# Mutating a minibinder against an IraD/Gp25-like protein

The target is a bacterial IraD/Gp25-like domain-containing protein, and the sequence used here may be a single domain of it.

Target sequence: MERKLSGGDYLPGSQGGVQSLDGAQALLQRVLFRLTARRGQFPFLPEMGSRLYQLCRDGKPSARSALARQYTVQALESEENLTVTDVQWTQLEGSRGHLQVYLEWQGEPLSVSLDITG

Starting minibinder, 74 residues: SNYLPIQKQMIVEAIGKRLVRKDPNLKGDVDKIMEKLKQGKLRDAAIDIHDLAASSGPETKRLTKQIYETLLNN

Here is the predicted structure of the unmutated complex.
Amino acid sequence: MERKLSGGDYLPGSQGGVQSLDGAQALLQRVLFRLTARRGQFPFLPEMGSRLYQLCRDGKPSARSALARQYTVQALESEENLTVTDVQWTQLEGSRGHLQVYLEWQGEPLSVSLDITG
Amino acid sequence: SNYLPIQKQMIVEAIGKRLVRKDPNLKGDVDKIMEKLKQGKLRDAAIDIHDLAASSGPETKRLTKQIYETLLNN
């Protein structure tokens, strides 16, 4: 039990670390959903999700980096205390892309990587 | 399609914001529902949604139905 230590217990004395890890995991799950859900797939929530899947199509390579950043920032703008610090897009075969996102959340640097399918 | 619990919370929260935007008087009810979802009390939240829908006009009832269906994976 790594969450509770009382003298040698996983109590809240280490809660900041454990709670921060759990908090970051919850954020990661939300971020992954916002990036992988296709903007428009929820008719009653037109702004949920991202347009990243549109980048998976063959298109102008020179615009992809800027659009990947734009679409990532758009998809995550509703998350409080979250800043996108960098975004890297790598085009893959089969209308797929690899996205690397660097974040700052509550003052802490985080990163996430995922594949997007078009 | 099934959503993970955190994804359900995200969808319900987004619909809840739309509800409050259309009817600010619902903020208290929506906040209580969201708190129960954060605590994993899905059954209690579903009861609250059902009660809210029963006392709501047509447009609000439509949005509360979407919350209910999201919680139950319609």

The site on the target has two parts: a helical surface carrying Q29, R30, F33 and R34, and a loop carrying the hydrophobic F42, F44 and L45. The binder meets it mainly with helix 1. Binder I6, Q7 and M10 lie against the helical part, binder Y3 and I11 each span target F33 and F42, and binder A14, I15, R18 and Q66 face the loop.

All structures and outcomes here are computed predictions, and none comes from an experiment. Each trial mutates the best design so far, called the parent, and is compared with it.

## Trial 1: I11K

I11K sharply decreases predicted affinity. In the parent, I11 on binder helix 1 rests against the rings of target F33 and F42. The lysine variant has no reliable modelled placement, so its contacts are unknown. A likely cause is the cost of burying a charge among hydrophobic side chains.

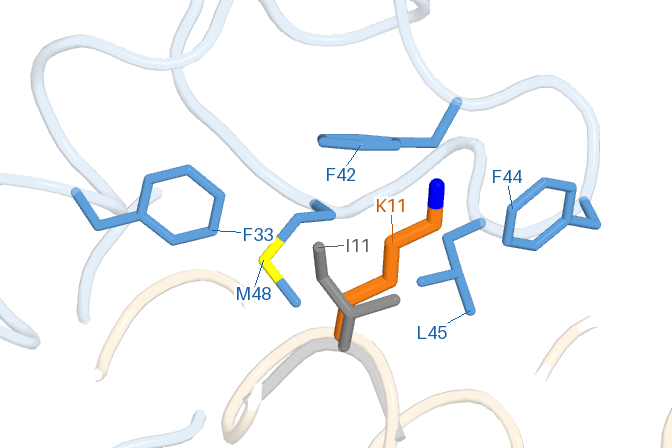
Binder I11K is overlaid on the parent's pose, with the old side chain gray, the new one orange, and target F33, F42, F44, L45 and M48 blue. Throughout, dashed lines are the polar contacts of just the one model drawn; only those that persist from model to model count as bonds in the text.

## Trial 2: M10Q+I11F

M10Q+I11F is expected to reduce affinity greatly. Binder M10 normally lies across target R30, F33 and R34, next to the patch that I11 covers, and the double mutant finds no convincing pose. Glutamine may be too polar, or phenylalanine too bulky, but the two effects cannot be separated.

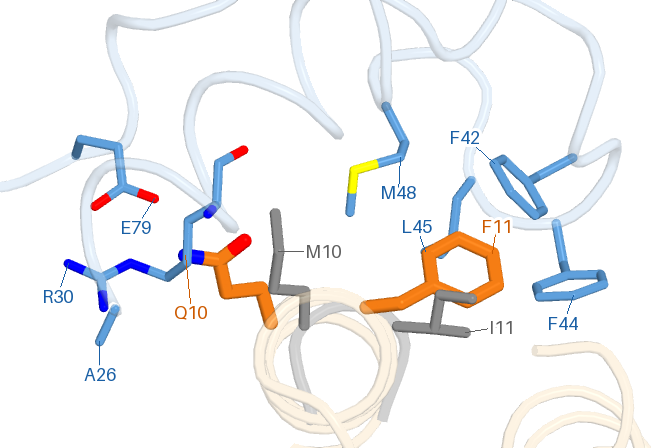
Binder M10Q+I11F is overlaid on the parent's pose near target R30, F42, F44, L45 and M48.

## Trial 3: A14K

With A14K, predicted affinity decreases steeply. The methyl group of A14, about one turn along binder helix 1 from I11, touches target L45. The variant cannot be placed with confidence, perhaps because a charged amine is a poor neighbour for that leucine.

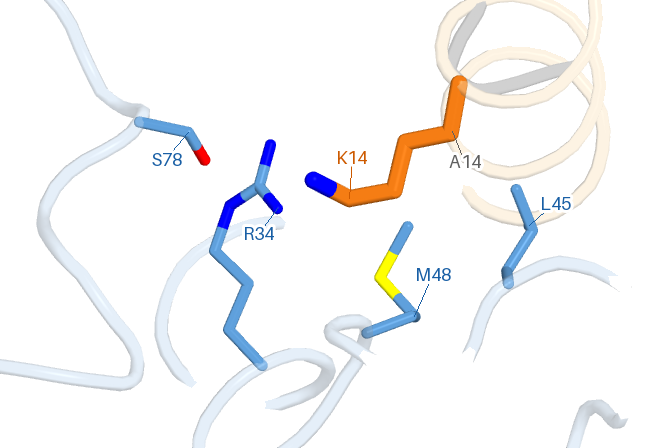
Binder A14K is drawn on the parent's pose with target R34, L45, M48 and S78.

## Trial 4: A14V

A14V brings a large decrease in predicted affinity. Valine is nonpolar, like the alanine that meets target L45, yet no dependable complex emerges. Shape may be the problem: valine branches right beside the backbone, where it could crowd the interface, and it favors a helix less than alanine does.

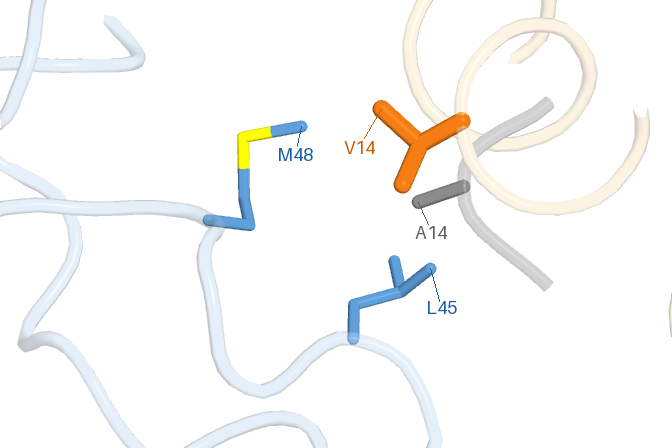
Binder A14V appears beside target L45 and M48.

## Trial 5: I11W

I11W is expected to reduce affinity severely, so the starting design remains the parent. An aromatic ring might seem a natural partner for target F33 and F42, but the variant's pose is uncertain. The space that isoleucine fills probably cannot accept a broad, rigid indole.

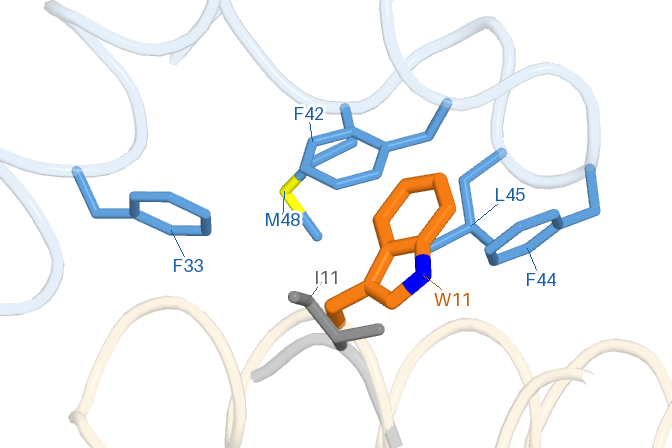
Binder I11W is superimposed on the parent's pose among target F33, F42, F44, L45 and M48.

## Trial 6: Q9E+R43Y

Q9E+R43Y greatly increases predicted affinity and becomes the parent. Neither binder position, 9 in helix 1 or 43 in helix 3, has a consistent target contact before or after. The gains appear elsewhere: binder Y3 forms a hydrogen bond to target Q41, binder L63 meets target F44, and binder Q66 meets target P43. This suggests an indirect effect on how the binder's helices settle against the target loop. Neither mutation can be credited alone.

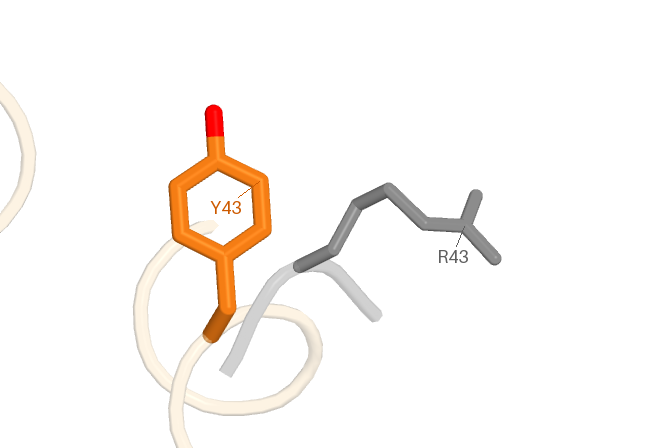
Binder R43Y is shown with the old binder laid onto the new pose and no target residue close enough to draw.

## Trial 7: M10V+I15L

Predicted affinity decreases greatly with M10V+I15L. Binder V10 keeps target R30 and F33 but trades R34 for M48, while binder L15 keeps target L45 and loses F44. The pose shifts, and binder Y3, I11 and Q66 lose their contacts with target Q41, F44 and P43, respectively. Both mutations preserve hydrophobic character, so shape seems to matter at one or both positions.

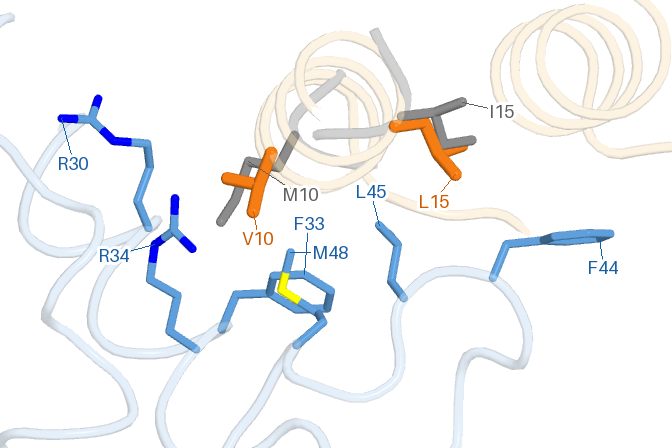
Binder M10V+I15L is shown with target R30, F33, R34, F44, L45 and M48.

## Trial 8: T64V

T64V is expected to reduce affinity by a wide margin. Position 64 in binder helix 4 makes no stable target contact with either side chain. Even so, the binder moves: its Y3 loses target F33 and the hydrogen bond to Q41, and its Q66 loses target P43. Exchanging a hydroxyl for a methyl may alter the packing within the binder.

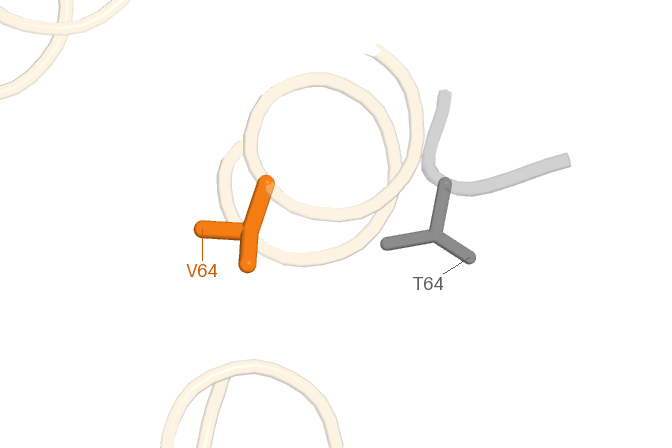
Binder T64V is shown with the old binder fitted to the new pose and no target residue within drawing range.

## Trial 9: Q7F

Q7F causes a steep decrease in predicted affinity. Q7 in binder helix 1 lies against target F33, and the phenylalanine variant has no trustworthy pose. Two rings need room and a suitable angle to pack together, which this position may not offer.

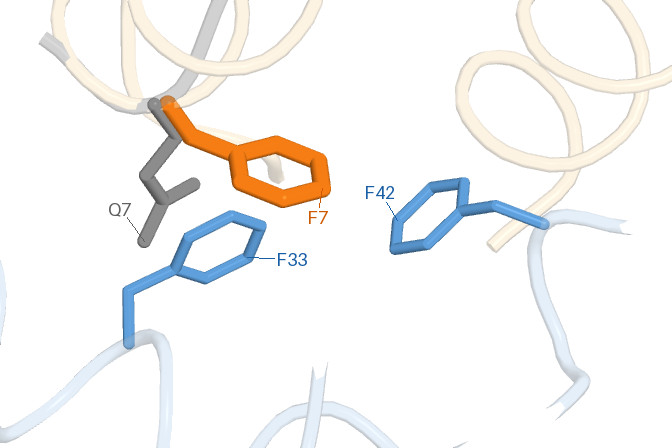
Binder Q7F is overlaid on the parent's pose beside target F33 and F42.

## Trial 10: T70W

T70W decreases predicted affinity. On binder helix 4, tryptophan touches target F42 and F44, just as threonine does. Elsewhere, binder I11 gains target M48 while binder Q66 loses target P43. The large ring may nudge helix 4 along the loop, although these contacts do not clearly explain the loss.

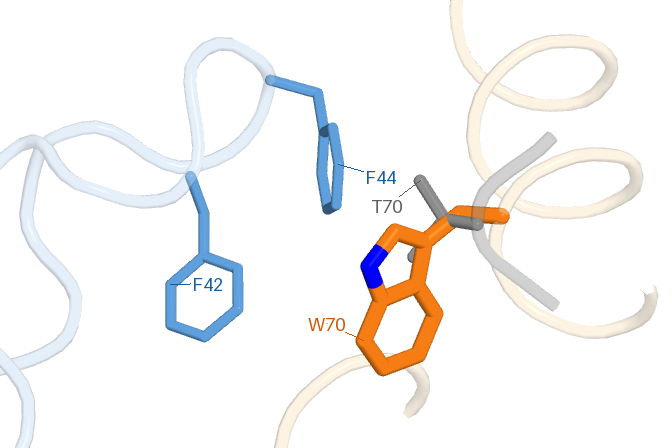
Binder T70W appears with target F42 and F44, with the old binder laid onto the new pose.

## Trial 11: P58V

P58V is expected to enhance affinity, and it joins Q9E+R43Y in the parent. Position 58 lies in a binder loop, where neither residue keeps a contact with the target, so the contacts offer no explanation. One possibility is that removing proline's backbone constraint lets the adjoining helices sit more favorably.

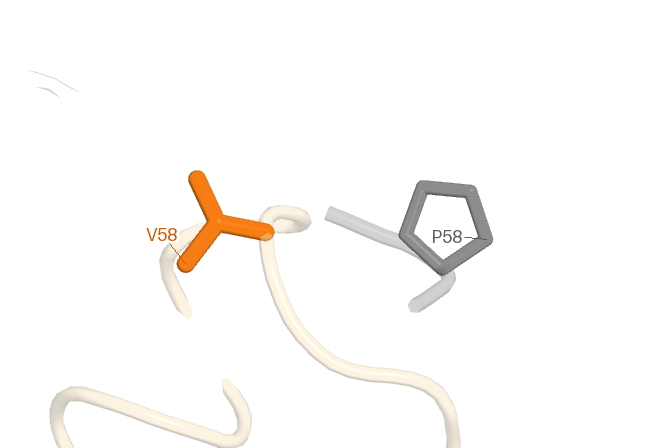
Binder P58V is shown with the old binder overlaid on the new pose and no target residue near enough to draw.

## Trial 12: I15A+K38L

I15A+K38L strongly decreases predicted affinity. Binder I15 lies against target F44 and L45, which alanine only grazes. Position 38, in binder helix 2, has no lasting target contact as lysine or leucine. Lost hydrophobic packing at position 15 is the more direct explanation, though this pair does not isolate it.

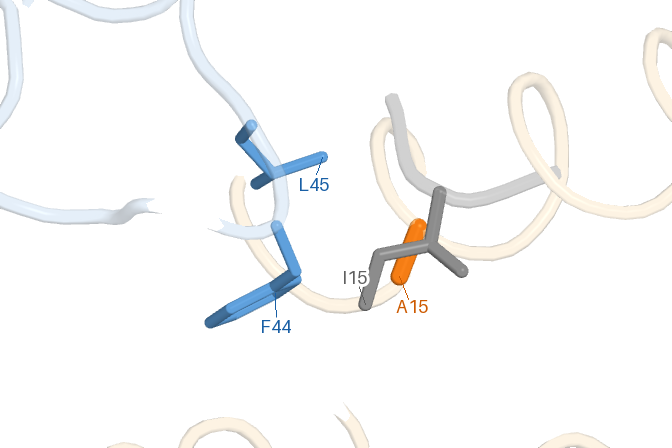
Binder I15A is shown next to target F44 and L45.

## Trial 13: A14W

A14W is expected to reduce affinity drastically. The small contact between binder A14 and target L45 gives way to a complex with no well-defined arrangement. A large, rigid ring here plausibly keeps helix 1 from seating on the target.

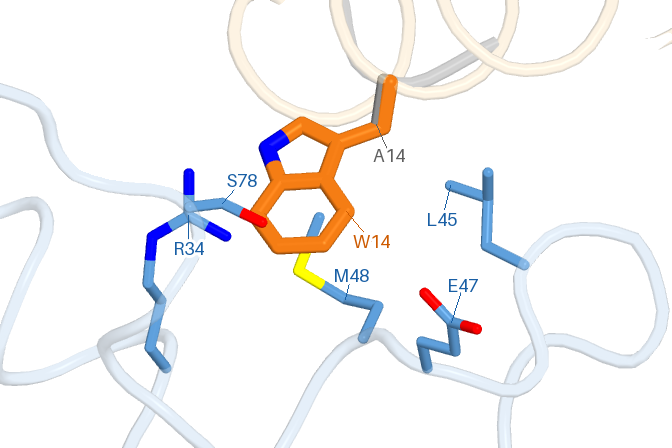
Binder A14W is laid onto the parent's pose near target R34, L45, E47, M48 and S78.

## Trial 14: I11V+A14Q

With I11V+A14Q, predicted affinity decreases. In this parent, binder I11 touches target F33, F42 and F44, and the shorter valine loses F42. Binder Q14 keeps target L45 and also reaches M48. Either mutation could account for the loss.

Position 14 can therefore hold something larger than alanine, at least alongside V11. Glutamine may fit because it is uncharged, flexible and unbranched near the backbone, a combination that lysine, valine and tryptophan each lack.

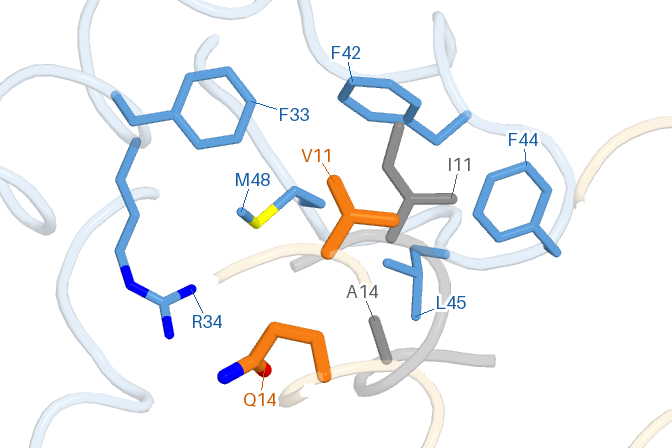
Binder I11V+A14Q is drawn with target F33, R34, F42, F44, L45 and M48.

## Trial 15: K38N

K38N leaves predicted affinity essentially unchanged and is not carried forward. Neither side chain on binder helix 2 engages the target consistently. This tolerance points toward I15A as the cause of the loss in trial 12, although asparagine does not tell us how leucine behaves.

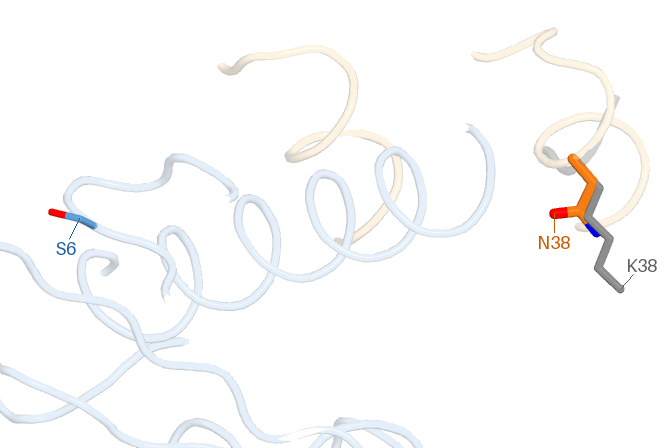
Binder K38N is shown with target S6.

## Trial 16: Q7P+H50N

A large decrease in predicted affinity follows Q7P+H50N. In the parent, binder Q7 touches target F33, while H50 in binder helix 3 has no regular target partner. The variant cannot be positioned reliably. Proline lacks the backbone NH used in helical hydrogen bonding and may distort helix 1, but H50N could also contribute.

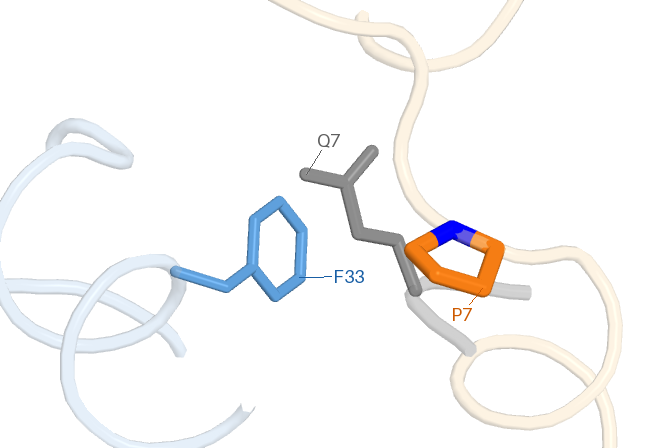
Binder Q7P is superimposed on the parent's pose beside target F33.

## Trial 17: I67F

I67F is expected to reduce affinity sharply. I67 in binder helix 4 rests on target F44, and with phenylalanine there the binding mode becomes unclear. Binder helices 1 and 4 both close around that target ring, so a bulkier side chain may overfill the space.

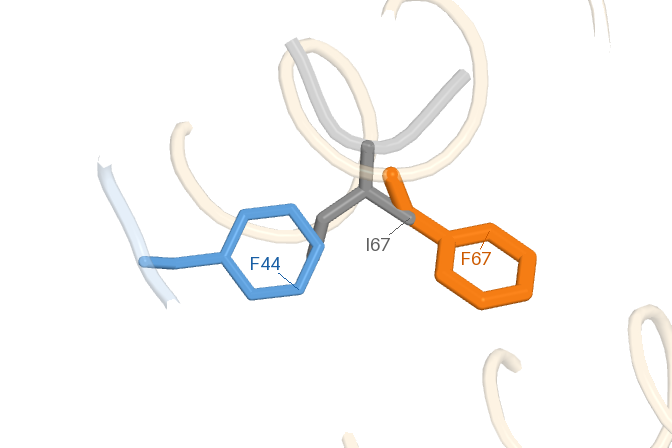
Binder I67F appears next to target F44.

## Trial 18: I15V

Predicted affinity stays about the same with I15V, and the parent is retained. Binder V15 still touches both target F44 and L45. Valine is one carbon smaller than isoleucine but shares its branching at the β-carbon, which seems enough to preserve the packing.

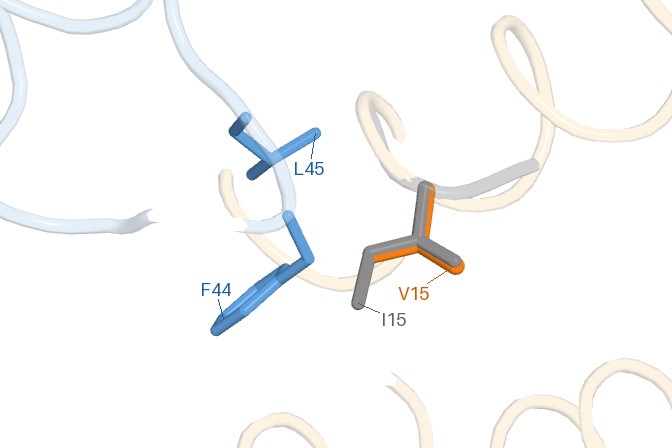
Binder I15V is shown against target F44 and L45.

## The final design

The best design carries Q9E+R43Y+P58V, and its predicted affinity is far higher than that of the starting design. Its interface is modelled with confidence, and none of the three mutated residues is in steady contact with the target.

Final sequence: SNYLPIQKEMIVEAIGKRLVRKDPNLKGDVDKIMEKLKQGKLYDAAIDIHDLAASSGVETKRLTKQIYETLLNN

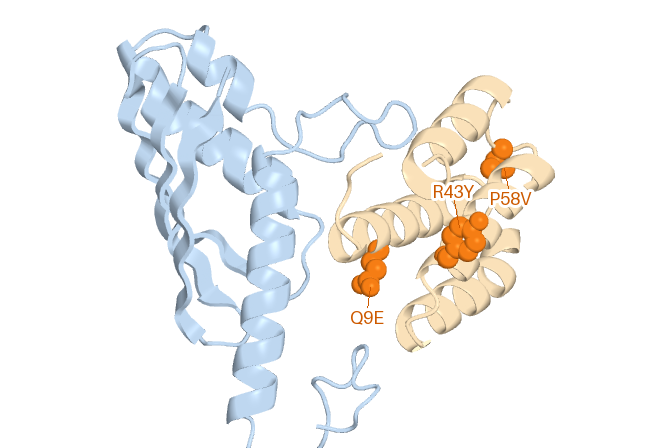
The whole final complex shows the target in pale blue and the binder in pale orange, with the side chains changed by Q9E+R43Y+P58V as orange spheres.

## What this target wants from a binder

The predictions favor a closely fitted, largely aliphatic surface over target F33, F42, F44 and L45. On binder helix 1, that means a flexible methionine at 10, isoleucine at 11, a small alanine at 14, and a β-branched isoleucine or valine at 15. From helix 4, binder L63, Q66, I67 and T70 gather around target F44, with the existing side chains at 67 and 70 preferred to the aromatic ones tried.

Around this core, binder Y3 covers target F33 and F42, binder Q7 touches target F33, and binder I6 lies along target A26, Q29 and R30. Two polar contacts complete the final model: a salt bridge from binder E13 to target R30, and a hydrogen bond from binder R18 to the backbone of target F44.

The predictions argue against large rings at binder positions 7, 11, 14, 67 and 70, against lysine at 11 or 14, and against valine at 14. Proline at 7, glutamine or valine at 10, and alanine or leucine at 15 also look unfavorable, though each appears only in a paired mutation. Positions outside the contact surface deserve attention too: the predictions favor keeping binder T64 and carrying Q9E+R43Y and P58V, probably because they influence how the binding face is presented.